Target, the dinitrogenase iron-molybdenum cofactor biosynthesis domain-containing protein from Ancylomarina (possibly one domain of it): MIAAIPVMSDTNEAQLSSKFARSPYFVLVDKSKKVYRFVKNPFANDEKGVGPKILTLLCQDNGVDAFIAFELGLKLQQLAKAKGLQFIILNENKKQLSDILKLMGID

Starting antibody Fv, with each chain numbered sequentially from its own first residue: VH: EVQLQESGAELVRPGTSVKMSCKAAGYDLRAYYVGWVKQRPGHGLEWIGDILAGLDVTNYNEKFKGKATLTADTSSSTAYMQLSSLTSEDSALYYCARLGFFRFEPNSYWGQGTLVTVSA VL: DIVMTQSPASLSASVGETVTITCRASENINYKLTWYQQKQGKSPQLLVYNTNNLAEGVPSRFSGSGSGTQFSLKINSLQPEDFGSYYCQHYYSTPRTFGTGTKLEIK

The two are predicted to dock like this:
């Protein structure tokens, strides 16, 4: 199980991004192996079609099975559901990456 | 050892509310979804909803929105379900069960069930 | 909602017999299927997850198989403690739904 988390920077102290598809970075977390890595989002500033590009980057190219984010647009939710992907939509509380990693048993 | 202890049987009047508990032992309640399941004779098993207390995330079956309210108190390691506006259709056995950190995992551990009887 | 249909609804068998219970999903659920056993007056117990993985402590006379929309639970050499009700459940999408149930009775 690999989860993608949109973040504002590529450090362990990162804040979660309020945007999913246009997040500057993603953290890819493997809960079973207790490891994670950062991926820069090359599509953050694209004019259009960012959502499908992000799903290809995360799911096809990087094996992501789940998303943890403050938002996931309705179109992306429908695409994720159709592929059997799961998502956690966080309430608008300020959660740091470290808080989520701790709950996943990492660090 | 993982254990889920549910509150005792309830005999209640129509139109009232009932709140039942599911005390978790042997693991961190914040890190696992707790799901709730309704069982009535002739109606099988129905998923009501689930809650991940560590991230304050709650999900409901559309059939139970407005009927069921899921909460948790992490300091007492207890999940709760409240049923409102009770009718005879709410008379059932209610289970809590532990999922995983993600919702699409099996119900690995089950409580013993809380029997709710709504009598006119 | 994905409808889970079990067959048969009830089944009579003798100790020592081999039985098979089937579960059909109205949509492809990949292999995200669980089997539960519920003995009279007890809560359901996990038997099999992800189609064919036995839960801890489950005897090897139980086996699960299938994929997509067609799934089976096989019980070899029935024992007295195997009588009760059996439910399948998918956890591929929301809402997660249970099968209609199969009651296994002593012949």
């Amino acid at each position: 199980m690999i989860a993608a988390i949109p973040v504002m920077s590529d450090t362990n102290e990162a804040q979660l991004s309020s945007k999913f598809a246009r997040s500057p970075y993603f953290v890819l977390v493997d809960k079973s192996k207790k490891v994670y890595r950062f991926v820069k989002n090359p599509f953050a500033n694209d004019e259009k079609g960012v959502g499908p590009k992000i799903l290809t980057l995360l799911c096809q190219d990087n094996g992501v099975d789940a998303f943890i984010a403050f938002e996931l647009g309705l179109k992306l939710q429908q695409l994720a559901k159709a592929k059997g992907l799961q998502f956690i939509i966080l309430n608008e509380n300020k959660k740091q990456l470290s808080d989520i990693l701790k709950l996943m048993g990492i660090d | 050892e993982v254990q889920l202890q549910e509150s005792g049987a309830e005999l209640v009047r129509p139109g009232t509310s009932v709140k039942m508990s599911c005390k978790a032992a042997g693991y961190d309640l914040r890190a696992y979804y707790v799901g709730w399941v309704k069982q009535r004779p002739g109606h099988g098993l129905e998923w009501i909803g689930d809650i991940l207390a560590g991230l304050d995330v709650t999900n409901y079956n559309e059939k139970f929105k407005g009927k069921a309210t899921l909460t948790a108190d992490t300091s007492s390691s207890t999940a709760y379900m409240q049923l409102s506006s009770l009718t005879s259709e709410d008379s059932a056995l209610y289970y809590c069960a532990r999922l995983g950190f993600f919702r699409f995992e099996p119900n690995s551990y089950w409580g013993q069930g809380t029997l709710v009887t709504v009598s006119a | 909602d994905i409808v889970m249909t079990q067959s048969p609804a009830s089944l009579s068998a003798s100790v020592g017999e081999t039985v098979t219970i089937t579960c059909r999903a109205s949509e492809n659920i990949n292999y995200k299927l669980t089997w539960y056993q519920q003995k009279q007056g007890k809560s359901p117990q996990l038997l099999v997850y992800n189609t064919n993985n036995l839960a801890e402590g489950v005897p090897s006379r139980f086996s699960g198989s299938g994929s997509g929309t067609q799934f089976s639970l096989k019980i070899n050499s029935l024992q007295p403690e195997d009588f009760g009700s059996y439910y399948c459940q998918h956890y591929y999408s929301t809402p997660r739904t249970f099968g209609t149930g199969t009651k296994l009775e002593i012949k």

All structures and changes in binding described here are computed predictions; none has been measured.

## Trial 1

The first mutant combines heavy-chain D56G (CDR-H2) and F101M (CDR-H3) with light-chain S93N (CDR-L3). Predicted binding is strongly reduced, so the template stays as it is. Heavy-chain Asp56 makes a salt bridge with target Lys95 and a backbone hydrogen bond to Asn91; Gly56 keeps only marginal contact there. Heavy-chain Phe101 packs against Lys31, Ile68, Leu103 and Met104, whereas Met101 reaches only Lys31 and Met104. Light-chain Asn93 gains packing on Lys81. The contacts do not show which mutation is responsible.

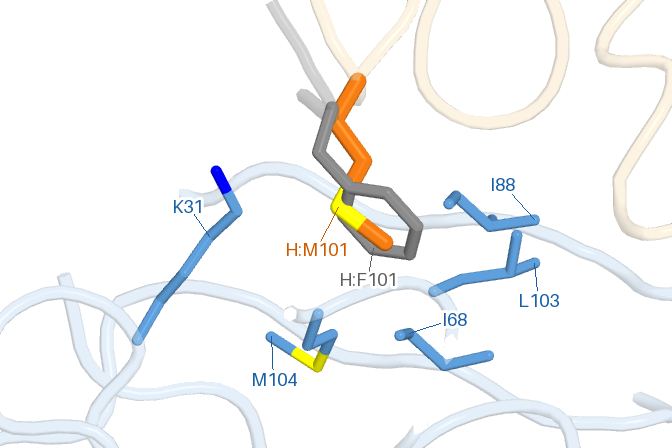
Heavy-chain F101M, with the old side chain in gray, the new one in orange and target residues Lys31, Ile68, Ile88, Leu103 and Met104 in blue. These views use one predicted model apiece and draw its polar contacts as dashes; some don't hold up in repeat predictions, and the text doesn't count them.

## Trial 2

Three heavy-chain mutations are made in the template: Y33S in CDR-H1, and L52N and D56K in CDR-H2. The mutant is inferior by the score and is not kept. Tyr33 and Leu52 each lie at the edge of target Ile88, and their replacements lose that slight contact. Lys56 gives up the salt bridge with Lys95 and the hydrogen bond to Asn91, and Phe101 no longer packs on Ile68. A likely factor is charge, since D56K sets a positive side chain near the target's own Lys95.

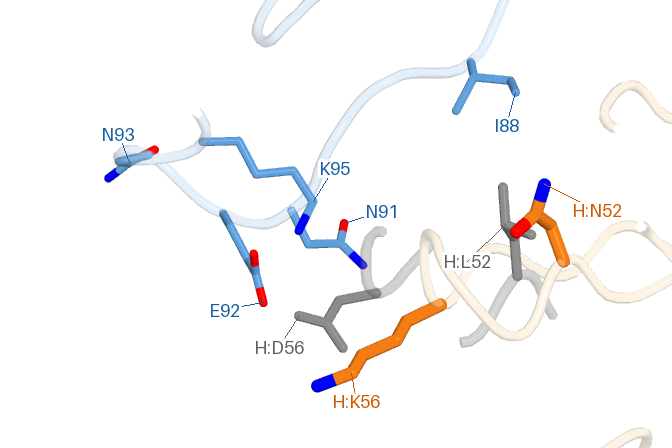
Heavy-chain D56K and L52N beside target residues Ile88, Asn91, Glu92, Asn93 and Lys95.

## Trial 3

Here the heavy chain carries R30Y in CDR-H1 and L55R in CDR-H2. This pair is predicted to impair binding severely, and the template stands. Leu55 is a central hydrophobic contact, packing on target Ile88, Leu90, Lys95 and Leu103, while Arg30 only grazes Leu103. The mutant's placement on the target is not modelled reliably, so its new contacts cannot be read. Exchanging a greasy side chain for a charged one against this largely hydrophobic patch probably contributes.

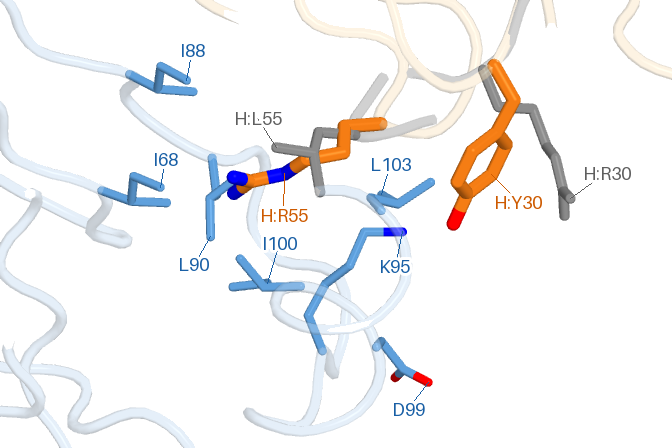
Heavy-chain L55R and R30Y, with the mutant laid onto the template's pose, near target residues Ile68, Ile88, Leu90, Lys95, Asp99, Ile100 and Leu103.

## Trial 4

This mutant pairs heavy-chain F101Q in CDR-H3 with light-chain T94D in CDR-L3. Predicted affinity is much lower, and neither mutation is carried forward. Gln101 exchanges all the packing of Phe101 for one hydrogen bond with target Lys31. Light-chain residue 94 has no steady target contact before or after. Elsewhere, heavy-chain Leu55 gains packing on Ile100 and Asp56 on Lys95, but Arg30 comes near the like-charged Lys102. The polar Gln101 is probably a poor substitute for Phe beside Ile68, Leu103 and Met104.

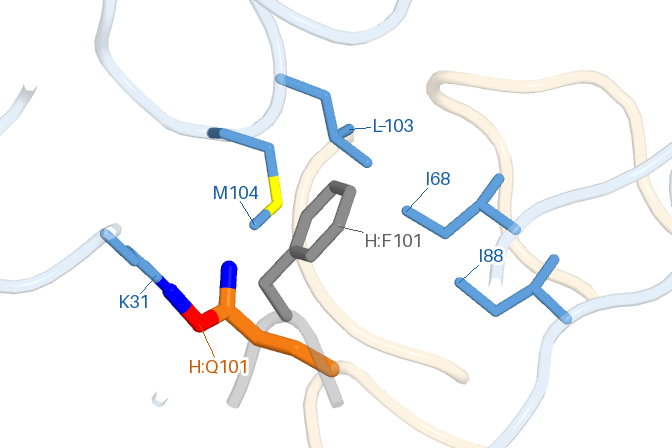
Heavy-chain F101Q beside target residues Lys31, Ile68, Ile88, Leu103 and Met104.

## Trial 5

Heavy-chain D56G returns, now with light-chain Y92F and S93N, both in CDR-L3. Predicted binding is improved, and all three mutations enter the template. Gly56 loses the salt bridge with target Lys95 but keeps its backbone hydrogen bond to Asn91. Phe92 packs on Lys83 as well as Gly84, where Tyr92 packs on Gly84 alone. Asn93 forms a side-chain hydrogen bond to the backbone of Lys81, a contact Ser93 lacks. One loss is the packing of heavy-chain Phe102 on Ile68. The fuller light-chain contact plausibly outweighs the missing salt bridge, though the mutations are not separated.

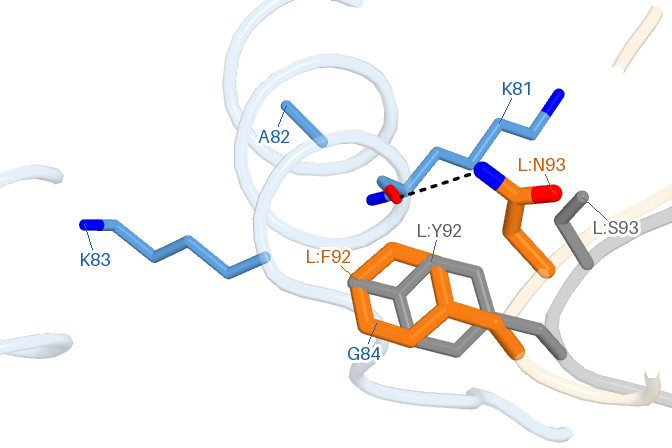
Light-chain Y92F and S93N beside target residues Lys81, Ala82, Lys83 and Gly84.

## Trial 6

The new template receives three heavy-chain mutations: V57T in CDR-H2, and F101V and F102L in CDR-H3. The result is far inferior by the score, and the template is retained. Val57 packs on target Ile88. Phe101 covers Lys31, Ile68, Leu103 and Met104, and Phe102 sits among Met1, Ala3, Ala66, Gln86, Ile88 and Met104. No dependable pose emerges for the mutant, so individual losses cannot be listed. Both CDR-H3 replacements are smaller than Phe, and may fill this hydrophobic surface less well.

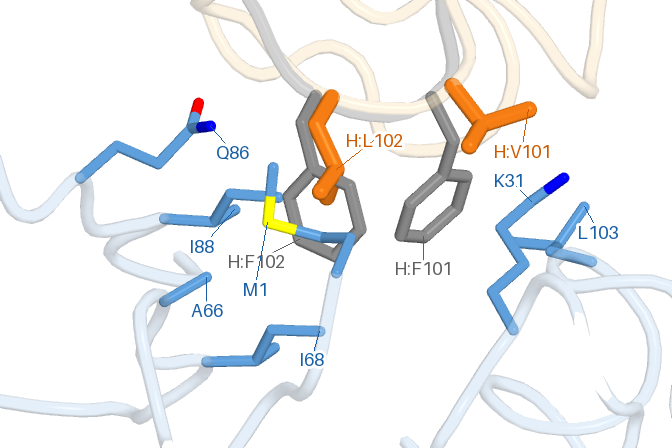
Heavy-chain F102L and F101V, with the mutant laid onto the template's pose, near target residues Met1, Lys31, Ala66, Ile68, Gln86, Ile88 and Leu103.

## Trial 7

Two CDR-H1 mutations in the heavy chain, A31Y and Y33I, are joined by light-chain T94K in CDR-L3. Predicted binding is strongly reduced, and the template does not change. Ala31 and Tyr33 make only slight contact, with target Leu103 and Ile88 respectively, while Thr94 packs on Lys81. The modelled complex is too uncertain to show what replaces these contacts. T94K may add repulsion by bringing a second positive charge towards Lys81, but the three effects are not resolved.

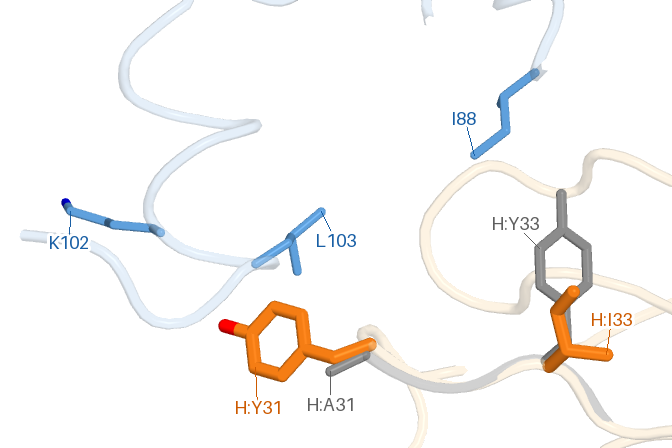
Heavy-chain A31Y and Y33I, with the mutant laid onto the template's pose, near target residues Ile88, Lys102 and Leu103.

## Trial 8

Four heavy-chain mutations come together: R30E in CDR-H1, V57A in CDR-H2, and F101M and S108E in CDR-H3. The mutant is predicted to improve binding, and all four mutations join the template. Met101 packs on target Met104 only, but its backbone hydrogen-bonds to Gln86. Leu55 gains packing on Ile68 and a backbone-to-backbone hydrogen bond with Asn91, while Phe102 reaches Lys31. In return, the backbone bonds from Gly56 to Asn91 and from Phe104 to Gln86 are lost. Glu30 still only brushes Leu103, Ala57 touches Ile88 and Ile89 lightly, and Glu108 has no steady contact. The gain may reflect a resettled heavy chain; it cannot be assigned to one mutation.

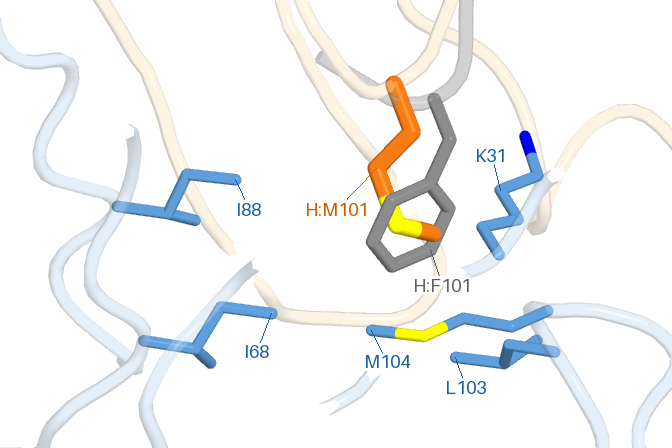
Heavy-chain F101M beside target residues Lys31, Ile68, Ile88, Leu103 and Met104.

## Trial 9

The heavy chain now takes R103P, F104G and N107G, all in CDR-H3, and the light chain takes Y31T in CDR-L1. Predicted affinity is far lower, so the template is kept. Arg103 packs on target Gln86 and hydrogen-bonds to it through its backbone; Pro103 packs on Ile88 instead. Gly104 loses the packing of Phe104 on Met1. Heavy-chain residue 107 and light-chain residue 31 make no steady contact in either design. New contacts from heavy-chain Tyr33 and light-chain Tyr91 do not offset the change. Proline's rigid ring may disturb the backbone contact at 103.

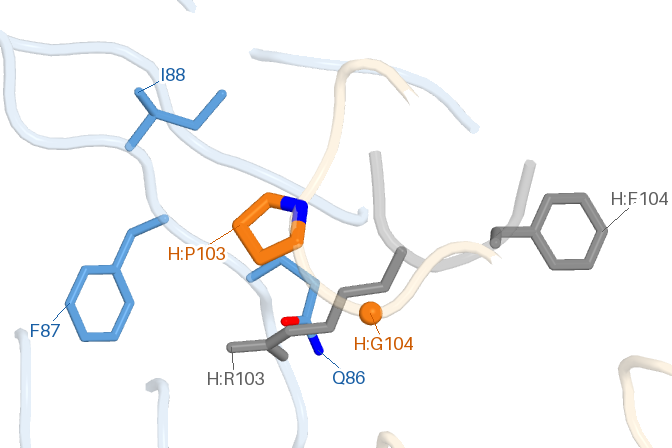
Heavy-chain R103P and F104G, with the template binder laid onto the mutant's pose, near target residues Gln86, Phe87 and Ile88.

## Trial 10

Heavy-chain F104G is tried again, this time with light-chain N30G in CDR-L1. By the score this mutant is superior, and both mutations pass into the template. The contacts do not explain why: Phe104 packs on target Met1 and Gly104 touches nothing steadily, while light-chain residue 30 is free of steady contact before and after. The result does show that Gly104 is compatible with improved predicted binding in this setting.

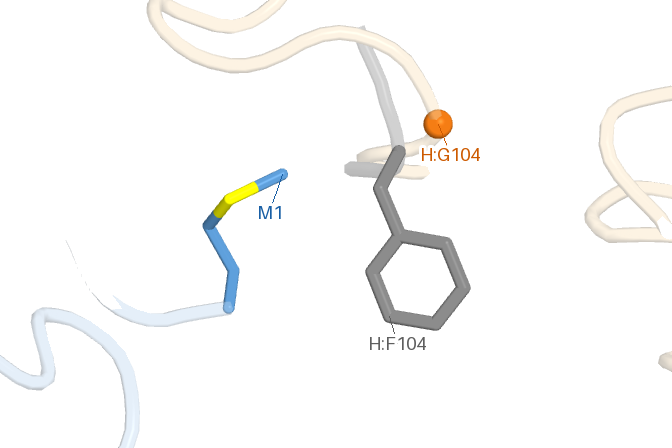
Heavy-chain F104G beside target residue Met1.

## Trial 11

This mutant has heavy-chain Y33S (CDR-H1) and R103E (CDR-H3) plus light-chain N93Q (CDR-L3). Predicted binding is reduced, and the template remains. The side chain of Arg103 hydrogen-bonds to the backbone of target Leu85; Glu103 loses that bond but keeps its backbone bond to, and packing on, Gln86. Gln93 still packs on Lys81 without the hydrogen bond that Asn93 makes to its backbone. Ser33 drops a faint contact with Gln86 and Ile88, and the backbone bond from Met101 to Gln86 disappears. Fewer polar links to the target are a plausible cause.

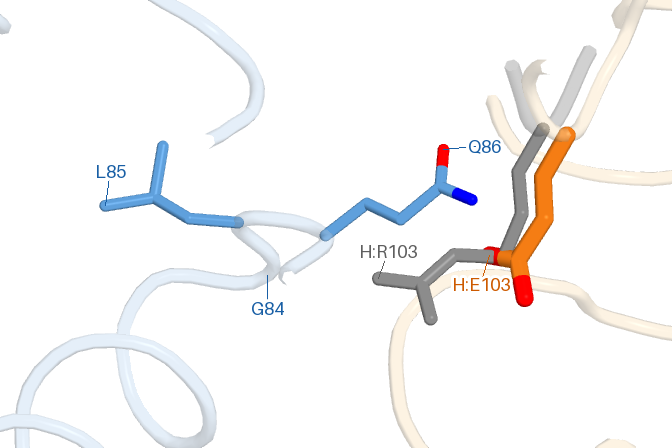
Heavy-chain R103E beside target residues Gly84, Leu85 and Gln86.

## Trial 12

Heavy-chain Y33M (CDR-H1) and G54W (CDR-H2) are combined with light-chain F92Y (CDR-L3). The combination is predicted to impair binding strongly, and none of it is kept. Trp54 packs on target Ile100 and Leu103 but loses the backbone hydrogen bond from Gly54 to Lys95. Tyr92 gains a side-chain bond to the backbone of Ala82, yet no longer packs on that residue. Met33 keeps only a trace of contact with Gln86. Glu30 loses its salt bridge with Lys95, and light-chain Asn93 lets go of Lys81. The large Trp54 may force this rearrangement.

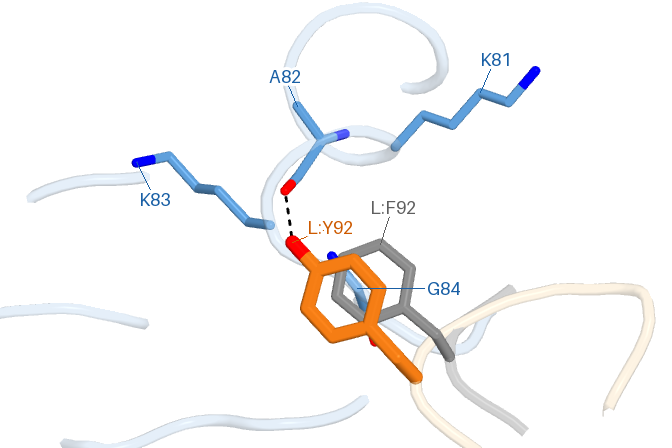
Light-chain F92Y beside target residues Lys81, Ala82, Lys83 and Gly84.

## Trial 13

In this mutant, heavy-chain V34T (CDR-H1) and R103P (CDR-H3) accompany light-chain F92Y (CDR-L3). Predicted affinity falls steeply, and the template is unchanged. Pro103 retains packing on target Gln86 but loses both hydrogen bonds of Arg103, to Leu85 and Gln86. Tyr92 gains several, including side-chain bonds to the backbones of Ala82 and Gly84. Residue 34 has no steady contact in either design. The light-chain gains evidently do not compensate in the prediction, and the loss of Arg103's polar links is a likely contributor.

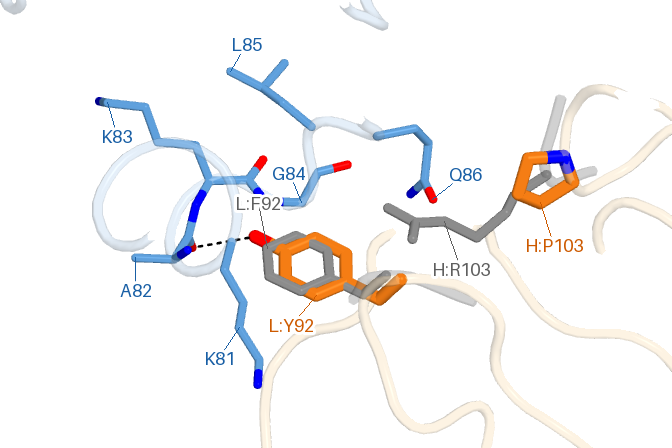
Light-chain F92Y and heavy-chain R103P beside target residues Lys81, Ala82, Lys83, Gly84, Leu85 and Gln86.

## Trial 14

The mutations are heavy-chain A31G (CDR-H1) and G56R (CDR-H2), with light-chain F92P (CDR-L3). The mutant scores as inferior, leaving the template in place. Arg56 gains a salt bridge with target Glu92 and packs on Asn91. Pro92, however, loses all the packing of Phe92 on Ala82, Lys83 and Gly84, and Gly31 contacts Leu103 less than Ala31 does. The bonds of Glu30 and Gly54 to Lys95, and of light-chain Asn93 to Lys81, also vanish. Losing the broad aromatic ring at 92 probably weakens the light-chain side.

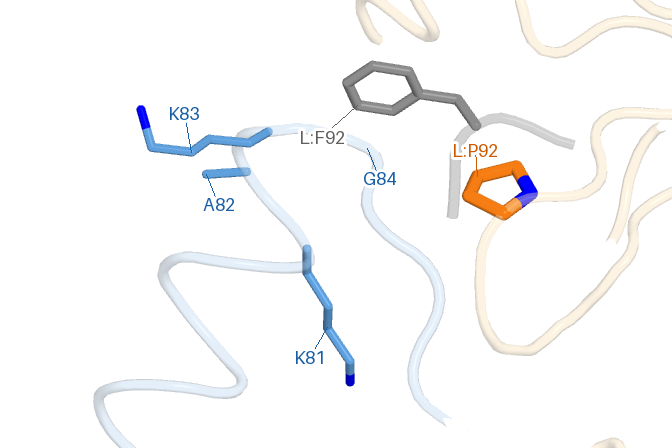
Light-chain F92P beside target residues Lys81, Ala82, Lys83 and Gly84.

## Trial 15

All three mutations are in the heavy chain: E30Y (CDR-H1), G54Y (CDR-H2) and M101E (CDR-H3). Predicted binding is greatly reduced, and the template persists. In it, Glu30 forms a salt bridge with target Lys95, Gly54 hydrogen-bonds to the same lysine through its backbone, and Met101 packs on Met104 while its backbone bonds to Gln86. The mutant's pose is too doubtful to trace their fate. E30Y removes the negative charge opposite Lys95, which may be part of the cause.

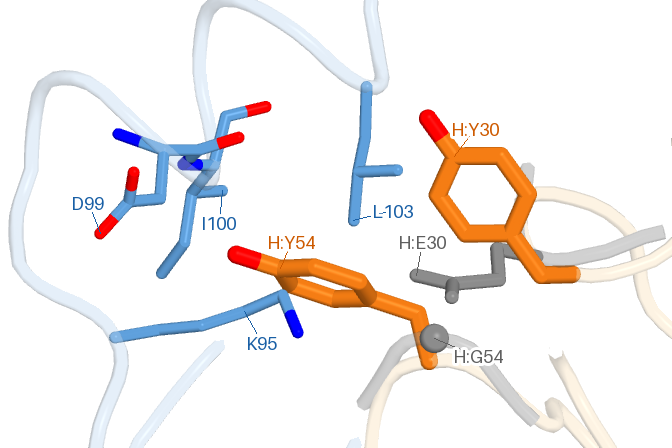
Heavy-chain G54Y and E30Y, with the mutant laid onto the template's pose, near target residues Lys95, Asp99, Ile100 and Leu103.

## Trial 16

Heavy-chain G54S (CDR-H2) is paired with light-chain K32N (CDR-L1). Though both changes look modest, the mutant is far inferior by the score and is set aside. Gly54 supplies the backbone hydrogen bond to target Lys95, and the side chain of light-chain Lys32 hydrogen-bonds to the backbone of Gly84. Without a trustworthy mutant pose, neither loss can be confirmed. Asn is shorter than Lys and may not reach Gly84.

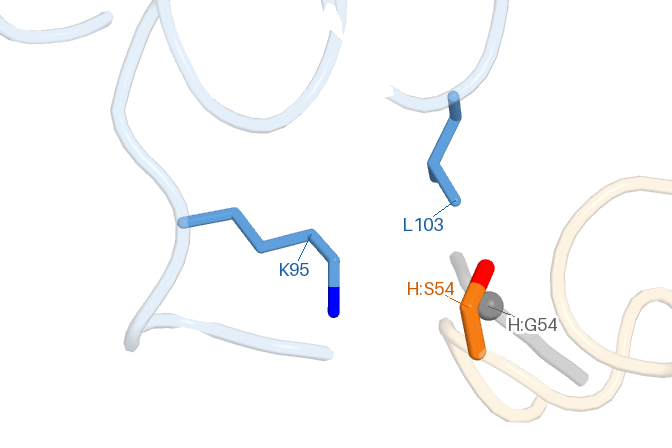
Heavy-chain G54S, with the mutant laid onto the template's pose, near target residues Lys95 and Leu103.

## Trial 17

The heavy chain carries Y33L in CDR-H1 and G56S in CDR-H2. Predicted binding is reduced, and the template is not replaced. Ser56 gains a backbone hydrogen bond to target Asn91, but Leu33 loses the light touch of Tyr33 on Gln86 and Ile88. The salt bridge between Glu30 and Lys95 and the backbone bond between Leu55 and Asn91 are lost too. These losses may outweigh the new bond, though the two mutations cannot be told apart.

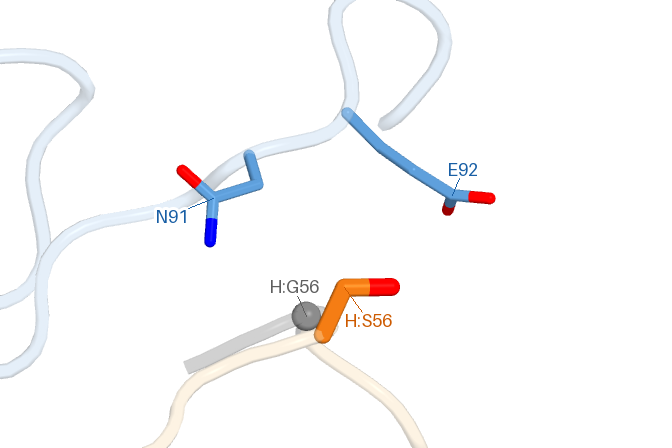
Heavy-chain G56S beside target residues Asn91 and Glu92.

## Overall best design

The best design is the mutant of trial 10, with predicted binding strongly improved over the start. It carries heavy-chain R30E, D56G, V57A, F101M, F104G and S108E, and light-chain N30G, Y92F and S93N.

Best design, heavy and light chains: VH: EVQLQESGAELVRPGTSVKMSCKAAGYDLEAYYVGWVKQRPGHGLEWIGDILAGLGATNYNEKFKGKATLTADTSSSTAYMQLSSLTSEDSALYYCARLGMFRGEPNEYWGQGTLVTVSA VL: DIVMTQSPASLSASVGETVTITCRASENIGYKLTWYQQKQGKSPQLLVYNTNNLAEGVPSRFSGSGSGTQFSLKINSLQPEDFGSYYCQHYFNTPRTFGTGTKLEIK

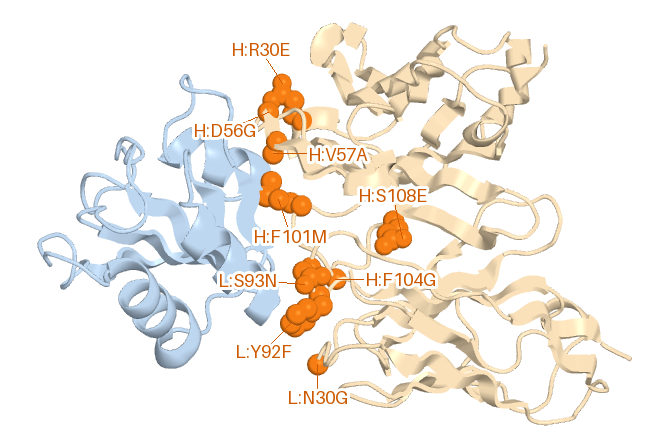
The whole complex, with the target in pale blue, the binder in pale orange and the side chains that differ from the start as orange spheres.

## What this target wants from a binder

The predictions favor a hydrophobic heavy-chain core. Leu55 and Phe102 cover the target's Ile68, Ile88, Leu103 and Met104 region, and the replacements tried, L55R and F102L, both fall in much poorer mutants. Position 101 accepts Phe or, in the right setting, Met; mutants with Gln, Val or Glu there do badly.

Around this core, polar contacts matter. An acid at heavy-chain 30 suits Lys95, and Arg103 suits the Leu85–Gln86 stretch better than Pro or Glu. Gly54 is best left alone, since Trp, Tyr and Ser all appear in far worse mutants. At 56, Gly is favored over the Lys, Arg and Ser tried, and Tyr33 is worth keeping despite its slight contact.

On the light chain, Phe92 and Asn93 fit the Lys81–Gly84 strip, while Lys32 can bond to Gly84's backbone. The predictions advise against Pro at 92 and extra positive charge near the target's lysines. Most of these mutations were tested in combination, so each preference is a lead rather than an isolated effect.